# Tuning a nanobody against a ferredoxin-type protein

The target is a 4Fe-4S ferredoxin-type domain-containing protein from Streptosporangiaceae, possibly just one domain of it.

Target sequence: MSGVRDLLEEYHGLHVAPVQEGHERIAWATPTARCVRVRVREHTCSGCAPCYEFCVAGGLAFIRRSVKGVIHETVWTTTAEAERVWAAMLRGEAR

Starting nanobody, 112 residues: EVQLVESGGGLVQAGGSLRLSCVASGIDISLNPMAWYRQPPGNERDWVATIIYDYTEYADSVKGRFTVSRDNAKNTLYLQMNSLEPEDTATYYCWDFYDQIWGQGTLVTVSS

Predicted structure:
């Protein structure tokens, strides 16, 4: 009943669609130190694994992925490029 | 050793213009996203402008008045500030996103 449990727990984060065949491969890297103040603009459901966060700072953005305490991040890009990747990821077109 | 050295700050009347420079050594600034931040007296550092490749982004408070650019031959980042307001008074810092370093800052004082 795990799927019903998500509904019963008032699931409020964004959902990530199942990955599609032939999807774009996101380049995940280990985290770098972030000296500037970073703001999480959007996130997927915190009760799901992986959990994804759209992070912004200084007019740039990156995406953060958390799986069982293991963190990976994309590099800094323009917000427009990060938004494209974010939307594609949510639709299952990138992972 | 990587260093960023800001210069060009000073006292200027409201409505005036000033150009700040950030000279880099030990890195090639054409390869890294670079930014200007500012710290008003008694406040936190606020983002001002960023350049990545040919793209620039600006904080809403400076759009249309400030222009960030770089001269790759001189390994120098610039901030052209026009139509200055007293609220622009701050210490301005250069920031390298990849190397995670700040310069020492240059003080800009805009008098009314």
């Amino acid at each position: 009943m795990s799927g019903v449990r998500d509904l019963l727990e008032e699931y409020h984060g964004l959902h990530v669609a199942p990955v599609q065949e032939g999807h774009e491969r996101i380049a995940w890297a280990t985290p770098t130190a972030r000296c500037v103040r970073v703001r999480v603009r959007e996130h997927t459901c915190s009760g799901c694994a992986p959990c994804y966060e759209f992070c912004v700072a200084g007019g740039l953005a990156f995406i953060r992925r958390s799986v069982k305490g293991v963190i990976h991040e994309t590099v800094w890009t323009t917000t427009a490029e990060a938004e494209r990747v974010w939307a594609a990821m949510l639709r299952g077109e990138a992972r | 050793e990587v260093q960023l050295v800001e210069s060009g700050g000073g006292l200027v009347q409201a409505g005036g213009s000033l150009r700040l420079s950030c000279v880099a050594s030990g890195i090639d600034i054409s390869l890294n996203p670079m930014a200007w931040y500012r710290q008003p007296p008694g406040n936190e550092r606020d983002w001002v402008a960023t350049i990545i490749y040919d793209y620039t982004e600006y904080a809403d408070s400076v759009k249309g008045r400030f222009t960030v650019s770089r001269d790759n031959a001189k390994n120098t980042l610039y901030l052209q500030m026009n139509s200055l307001e007293p609220e622009d008074t701050a210490t301005y810092y250069c920031w390298d996103f990849y190397d995670q370093i700040w310069g020492q800052g240059t003080l800009v004082t805009v008098s009314s």

The site on the target combines the loop stretches A33 to R37, G58 to G59 and W76 to T78 with the strand residues A57 and L60. Numbering runs sequentially along each chain and follows no antibody scheme.

All structures and binding effects here are predicted from computer-generated interfaces, not measured. Each design is made from the best one so far, the incumbent, and compared with it.

## 1. E57->N

Q: Would the E57->N variant bind less well than the starting nanobody?

A: No, it is predicted to bind about as well. Either side chain at this CDR2 position only grazes target G59, so the charge seems to matter little. Binder I52 loses contact with target L60, and the starting design remains the incumbent.

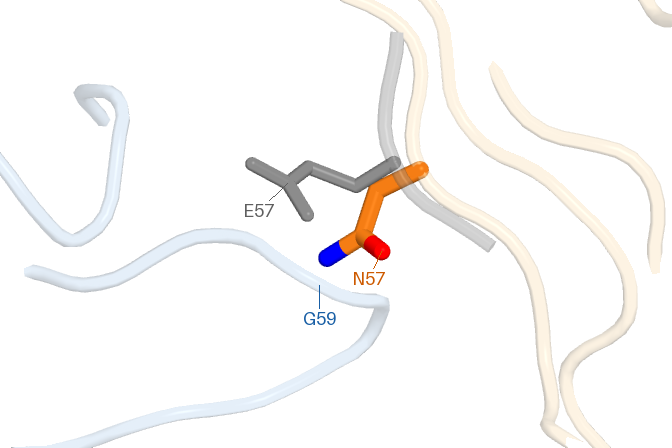
E57->N beside target G59, with the old side chain gray, the new one orange and the target blue. Only one of the repeated predictions is pictured each time, with dashes for its possible hydrogen bonds; the text goes by what most predictions agree on, which may be fewer bonds.

## 2. I52->F

Q: Does I52->F loosen or tighten the binder's grip?

A: It tightens the predicted grip, and F52 is kept. In CDR2, isoleucine rests against target L60 and T77, whereas phenylalanine merely brushes T78. The benefit may be indirect: binder Y55 now meets target L60 and hydrogen-bonds to the G59 backbone, while binder Y98 bonds to the backbone of target W76.

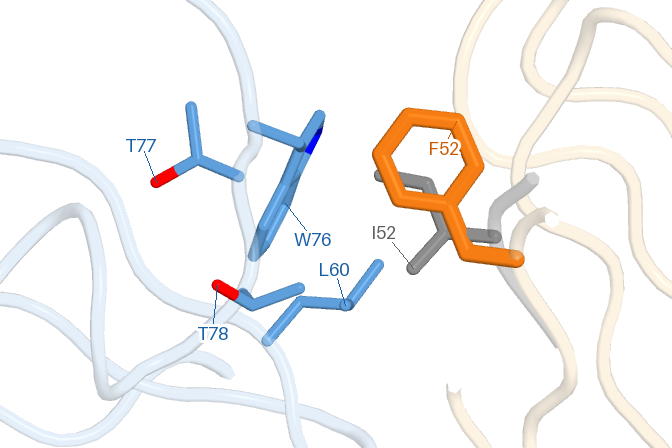
I52->F with target L60, W76, T77 and T78.

## 3. Y55->F, E57->D and W95->F

Q: Do Y55->F, E57->D and W95->F strengthen or weaken the complex?

A: They strengthen it in the model, and all three carry forward. In CDR2, F55 lacks tyrosine's hydroxyl and loses the hydrogen bond, but lies against target G59, L60 and T78. The shorter D57 only skims G59.

In CDR3, F95 keeps tryptophan's contacts with target C35 and V36. Binder F97 shifts from target G58 to A57, binder Q100 gains target R34 and C35, and binder W47 loses its bond to target G58. No single mutation can take the credit here.

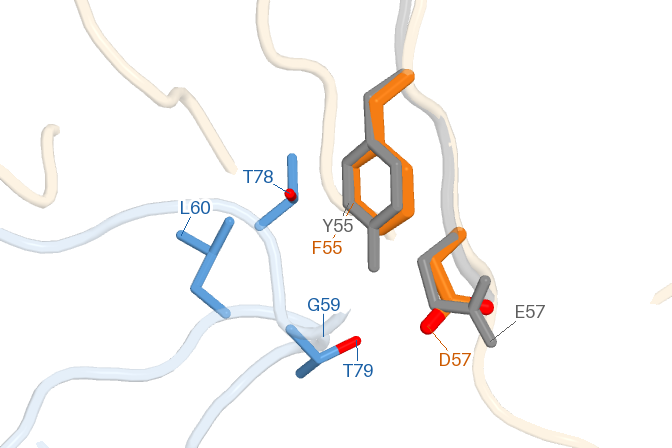
Y55->F and E57->D with target G59, L60 and T78.

## 4. F97->L

Q: Any binding benefit from F97->L?

A: None, it is a large predicted liability. This CDR3 phenylalanine touches target A57, L60 and W76, and leucine loses A57. Although still hydrophobic, leucine probably cannot fill the space as a flat ring does, and new contacts from binder W47 and Y98 do not compensate.

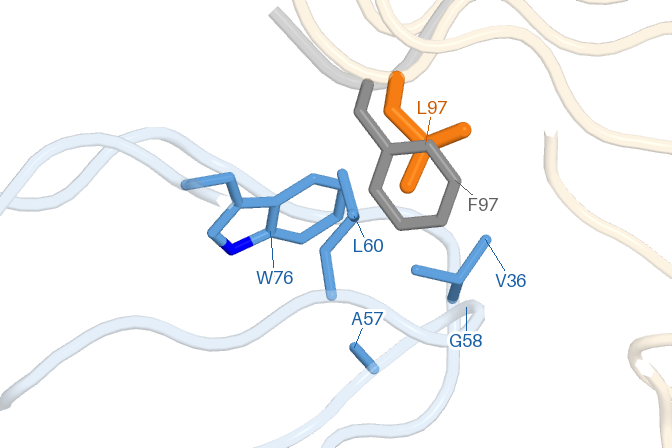
F97->L with target A57, L60 and W76.

## 5. P33->F

Q: Will the target be bound less tightly after P33->F?

A: Yes, far less tightly, by prediction. The CDR1 proline touches target L60, and phenylalanine also reaches W76, T77 and T78. Its bulk may displace its neighbors, since binder F55 loses target G59 and binder Y98 loses target W76. Touching more of the target need not mean fitting better.

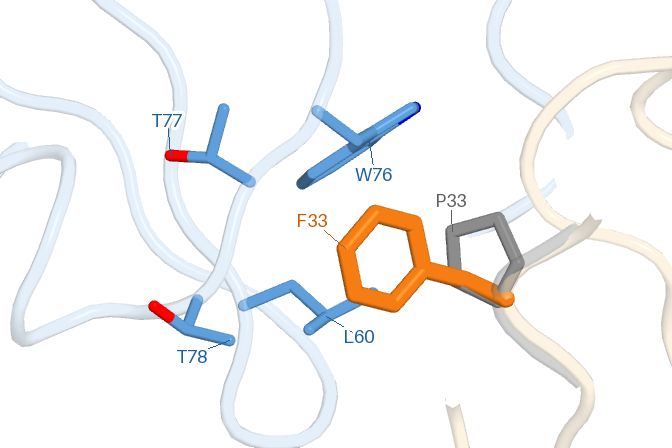
P33->F with target L60, W76, T77 and T78.

## 6. F55->G

Q: Would the F55->G variant bind less well than the incumbent?

A: Yes, it is expected to bind far less well. No reliable binding arrangement emerges, so new contacts are unknown. Glycine removes the ring covering target G59, L60 and T78, and may also make CDR2 floppier.

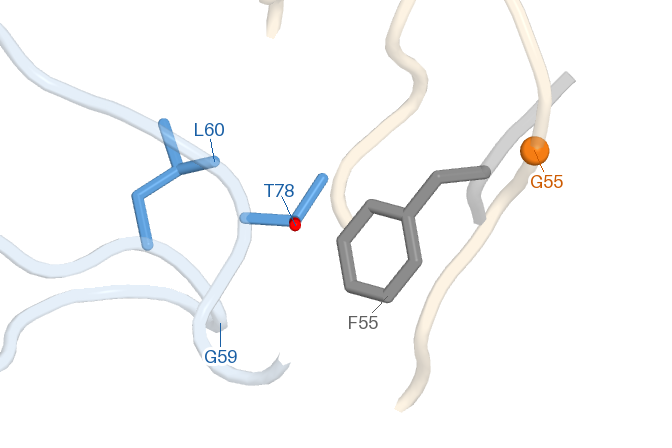
F55->G with target G59, L60 and T78.

## 7. D57->N, F95->Y and F97->L

Q: Do D57->N, F95->Y and F97->L weaken or strengthen the grip?

A: They greatly weaken the predicted grip, leaving the binder's placement uncertain. Leucine at 97 is costly alone, which makes it a likely contributor. The effects of the neutral N57 and the hydroxyl at 95 cannot be separated out.

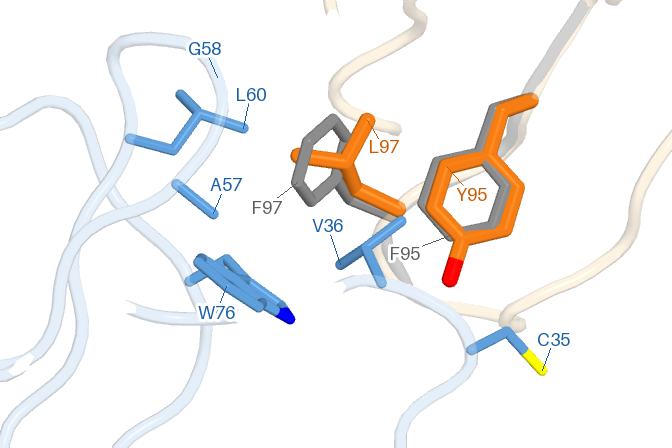
F97->L and F95->Y laid onto the earlier design's pose, with target C35, V36, L60 and W76.

## 8. Q100->S

Q: Does Q100->S strengthen or weaken the complex?

A: It strengthens the modelled complex, giving a new incumbent. Glutamine at this CDR3 position leans on target R34 and C35 and bonds to the C35 backbone. Serine still touches C35 but hydrogen-bonds to the backbone of A33 and R34, while binder W102 takes up a bond to C35. A short polar side chain seems to suit this loop's exposed backbone, even though binder F97 loses target A57.

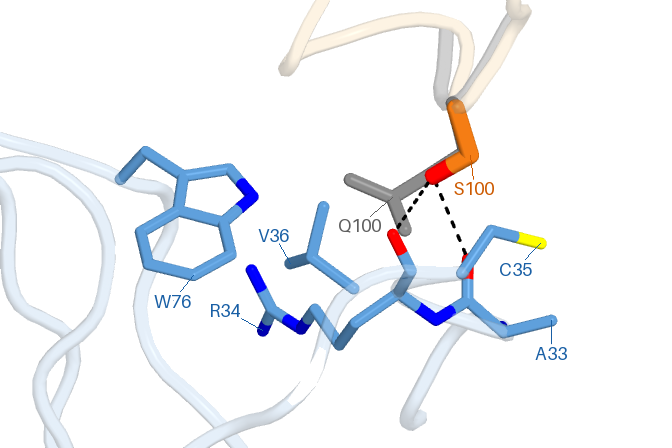
Q100->S with target A33, R34 and C35.

## 9. F97->L

Q: Any binding benefit from F97->L, now alongside S100?

A: None, the predicted loss is again large. The ring against target L60 and W76 is gone, and the variant cannot be placed with confidence. Serine at 100 evidently does not make that ring dispensable.

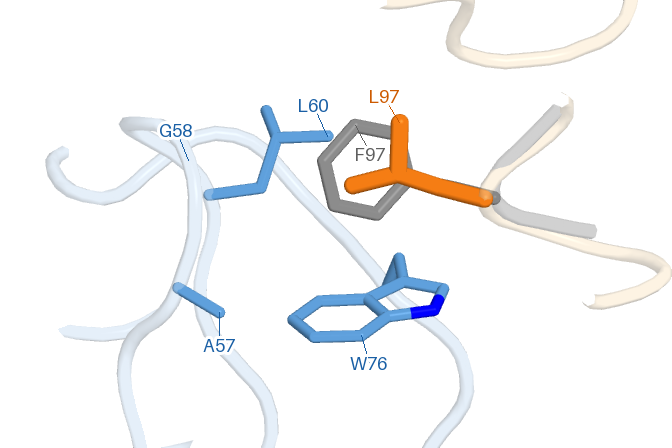
F97->L with target A57, G58, L60 and W76.

## 10. F95->W

Q: Will the target be bound less tightly after F95->W?

A: Yes, less tightly in the model. Both rings sit against target C35 and V36, but with tryptophan restored, binder S100 loses its bond to target R34 and its contact with C35. The bond to target W76 also passes from binder F97 to Y98. The larger ring may nudge CDR3 out of position.

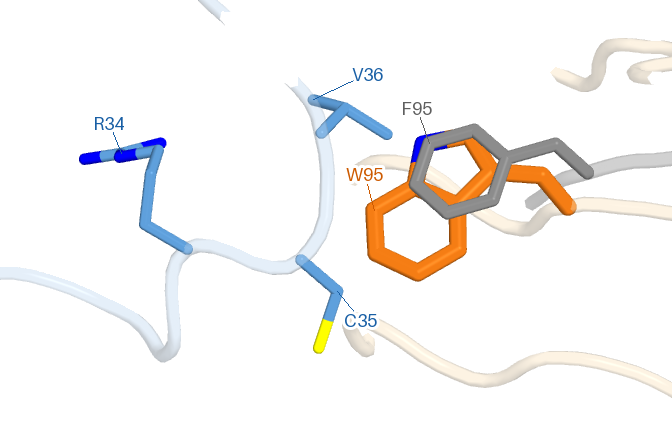
F95->W with target R34, C35 and V36.

## 11. F52->Y, F55->P and D57->L

Q: Would a variant with F52->Y, F55->P and D57->L bind less well?

A: Yes, far less well, by prediction. Y52 stays at the fringe and L57 settles onto target G59, but P55 makes no lasting contact where phenylalanine covers target G59, L60 and T78. Losing that ring is the likeliest cause, as the glycine variant also suggests.

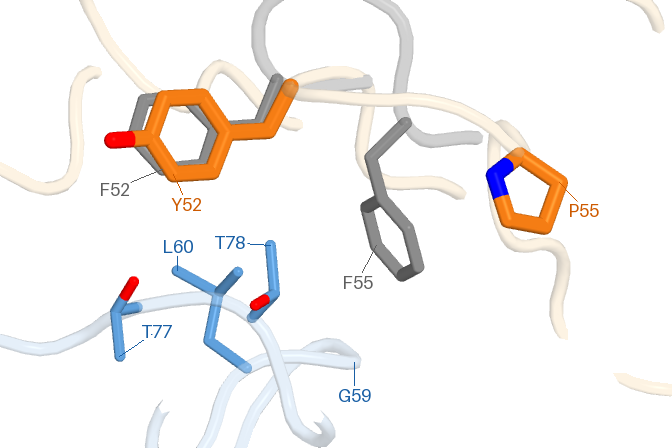
F52->Y and F55->P with target G59, L60, T77 and T78.

## 12. T50->M, F95->H and Y98->W

Q: Do T50->M, F95->H and Y98->W loosen or tighten the grip?

A: They sharply loosen the predicted grip, and no dependable structure results. Methionine lacks the hydroxyl of CDR2's T50, which bonds to the backbone of target G58. Histidine brings polarity to the position facing target V36, and tryptophan adds bulk to the one facing target W76. Any of these could contribute.

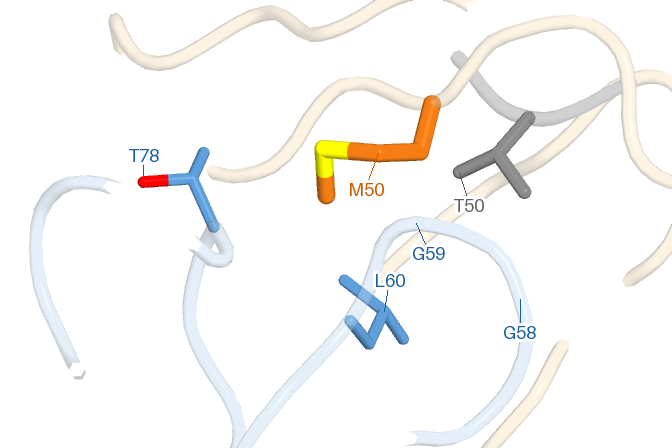
T50->M with target G58, G59 and L60.

## 13. F97->Y

Q: Does F97->Y strengthen or weaken the complex?

A: It weakens the modelled complex, though less than leucine does. Tyrosine still meets target L60 and W76, but the backbone hydrogen bond to W76 disappears, as does the salt bridge from binder E44 to target R37. Accommodating the hydroxyl may shift the binder.

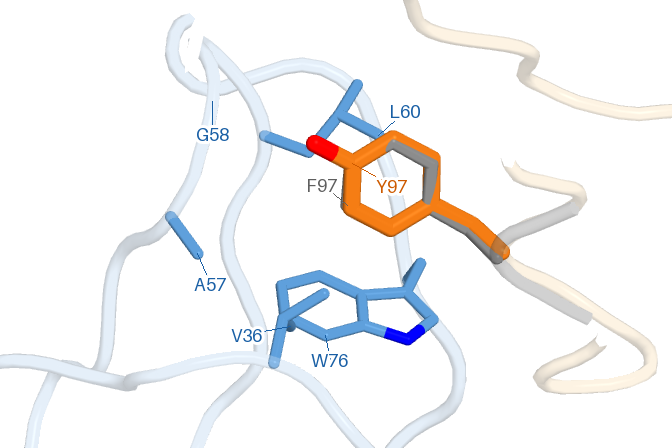
F97->Y with target V36, L60 and W76.

## 14. T50->F, F95->E and F97->V

Q: Any binding benefit from T50->F, F95->E and F97->V?

A: None, they are a severe predicted liability, with no trustworthy contacts to inspect. Plausible causes include the lost hydroxyl at 50, a charge facing the target's nonpolar C35 and V36, and the missing ring at 97.

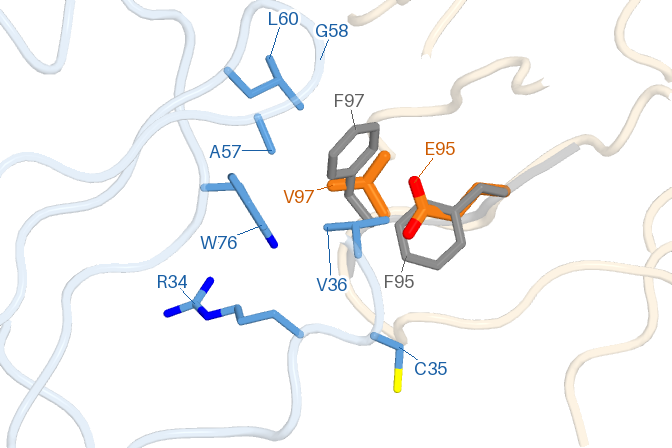
F97->V and F95->E laid onto the earlier design's pose, with target C35, V36, L60 and W76.

## 15. P33->R

Q: Will the target be bound less tightly after P33->R?

A: Yes, much less tightly in the prediction, which finds no convincing fit. A long, charged side chain replaces the compact proline beside target L60. Together with the phenylalanine result, this suggests that room is limited or that proline helps shape CDR1.

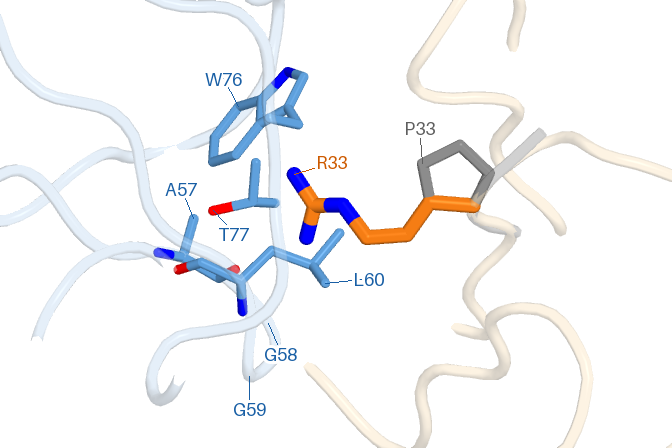
P33->R laid onto the earlier design's pose, with target L60, W76 and T77.

## 16. T50->L, F97->V and S100->V

Q: Would a variant with T50->L, F97->V and S100->V bind less well?

A: Yes, computed binding is far poorer, and the geometry is unresolved. Binder positions 50 and 100, both bonded to the target backbone in the incumbent, lose their hydroxyls, while 97 loses its ring. Each loss could matter.

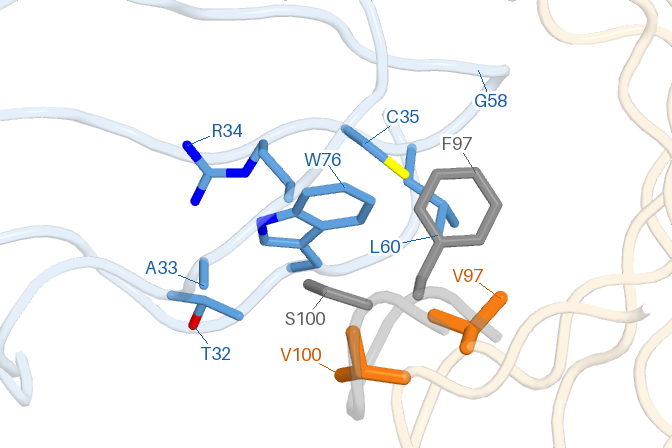
F97->V and S100->V with target A33, R34, L60 and W76.

## 17. F55->Y, F97->P and S100->Y

Q: Do F55->Y, F97->P and S100->Y weaken or strengthen the grip?

A: They weaken the predicted grip drastically, with no clear docking position. Proline removes the ring and backbone NH at 97, and Y100 may be too bulky beside target A33 and R34. Tyrosine at 55 is accommodated in earlier designs, making it a weaker suspect.

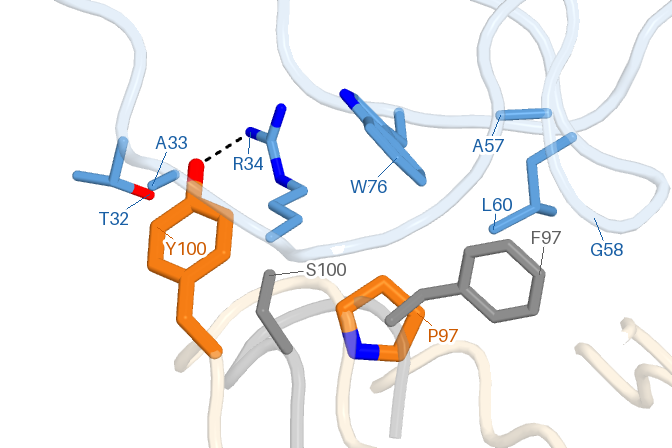
S100->Y and F97->P with target A33, R34, L60 and W76.

## 18. F52->Y, F95->P and S100->T

Q: Do F52->Y, F95->P and S100->T strengthen or weaken the complex?

A: They weaken it greatly in the model, and the new contacts are too uncertain to explain why. The mutations at 52 and 100 are conservative, so suspicion falls on P95, which removes the ring against target C35 and V36 and could distort CDR3.

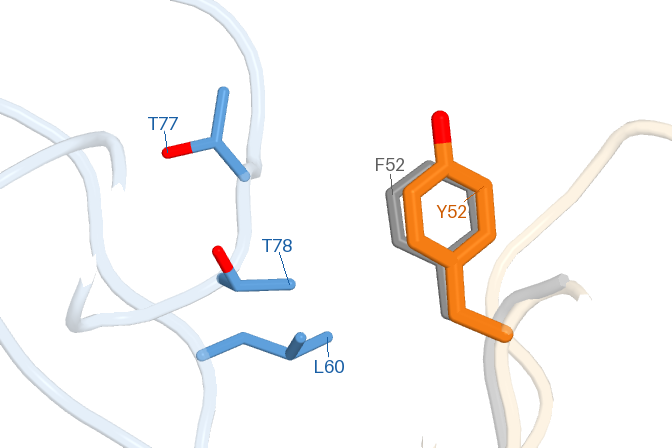
F52->Y laid onto the earlier design's pose, with target L60, T77 and T78.

## 19. F97->I

Q: Any binding benefit from F97->I?

A: None, it carries a large predicted cost. Isoleucine retains target L60 and W76, but its backbone hydrogen bond goes to R34 instead of W76. Binder F95 and S100 both lose target C35, and S100 loses its R34 bond. The branched side chain appears to rearrange CDR3.

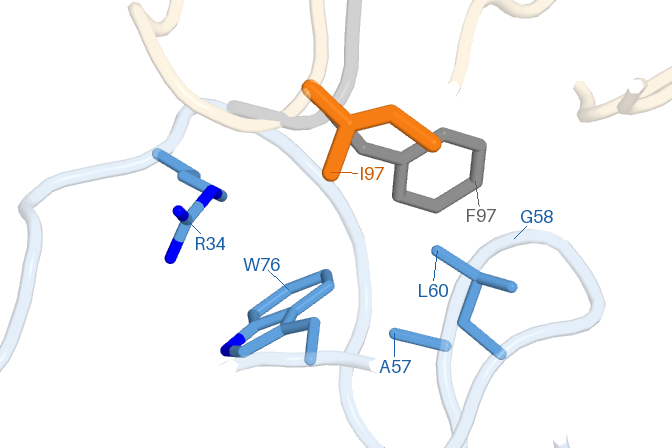
F97->I with target R34, L60 and W76.

## What this target wants

The best overall is design 8, which carries I52->F, Y55->F, E57->D, W95->F and Q100->S. It is predicted to bind far better than the starting nanobody, with moderate confidence in the modelled interface.

Final sequence: EVQLVESGGGLVQAGGSLRLSCVASGIDISLNPMAWYRQPPGNERDWVATIFYDFTDYADSVKGRFTVSRDNAKNTLYLQMNSLEPEDTATYYCFDFYDSIWGQGTLVTVSS

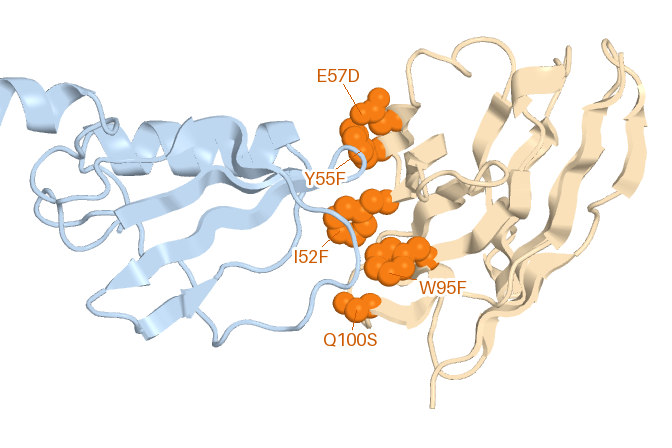
The final complex, with the target pale blue, the binder pale orange and side chains that differ from the start as orange spheres.

The predictions favor phenylalanines on the target's hydrophobic patches: binder F97 on L60 and W76, binder F55 on G59, L60 and T78, and binder F95 on C35 and V36. They also favor F52, apparently for an indirect effect.

Small hydroxyl side chains meet the target's exposed backbone. Binder S100 bonds to A33 and R34, and binder T50 to G58, although T50 is never tested alone. The framework completes the interface, with binder Y37 and W102 on target V36, W47 on target G58 and G59, and E44 paired with target R37.

The predictions argue against bulky replacements for binder P33, removing the ring at 55, or enlarging the one at 95. At 97, an added hydroxyl is unfavorable, and swapping the ring for leucine or isoleucine is far more so.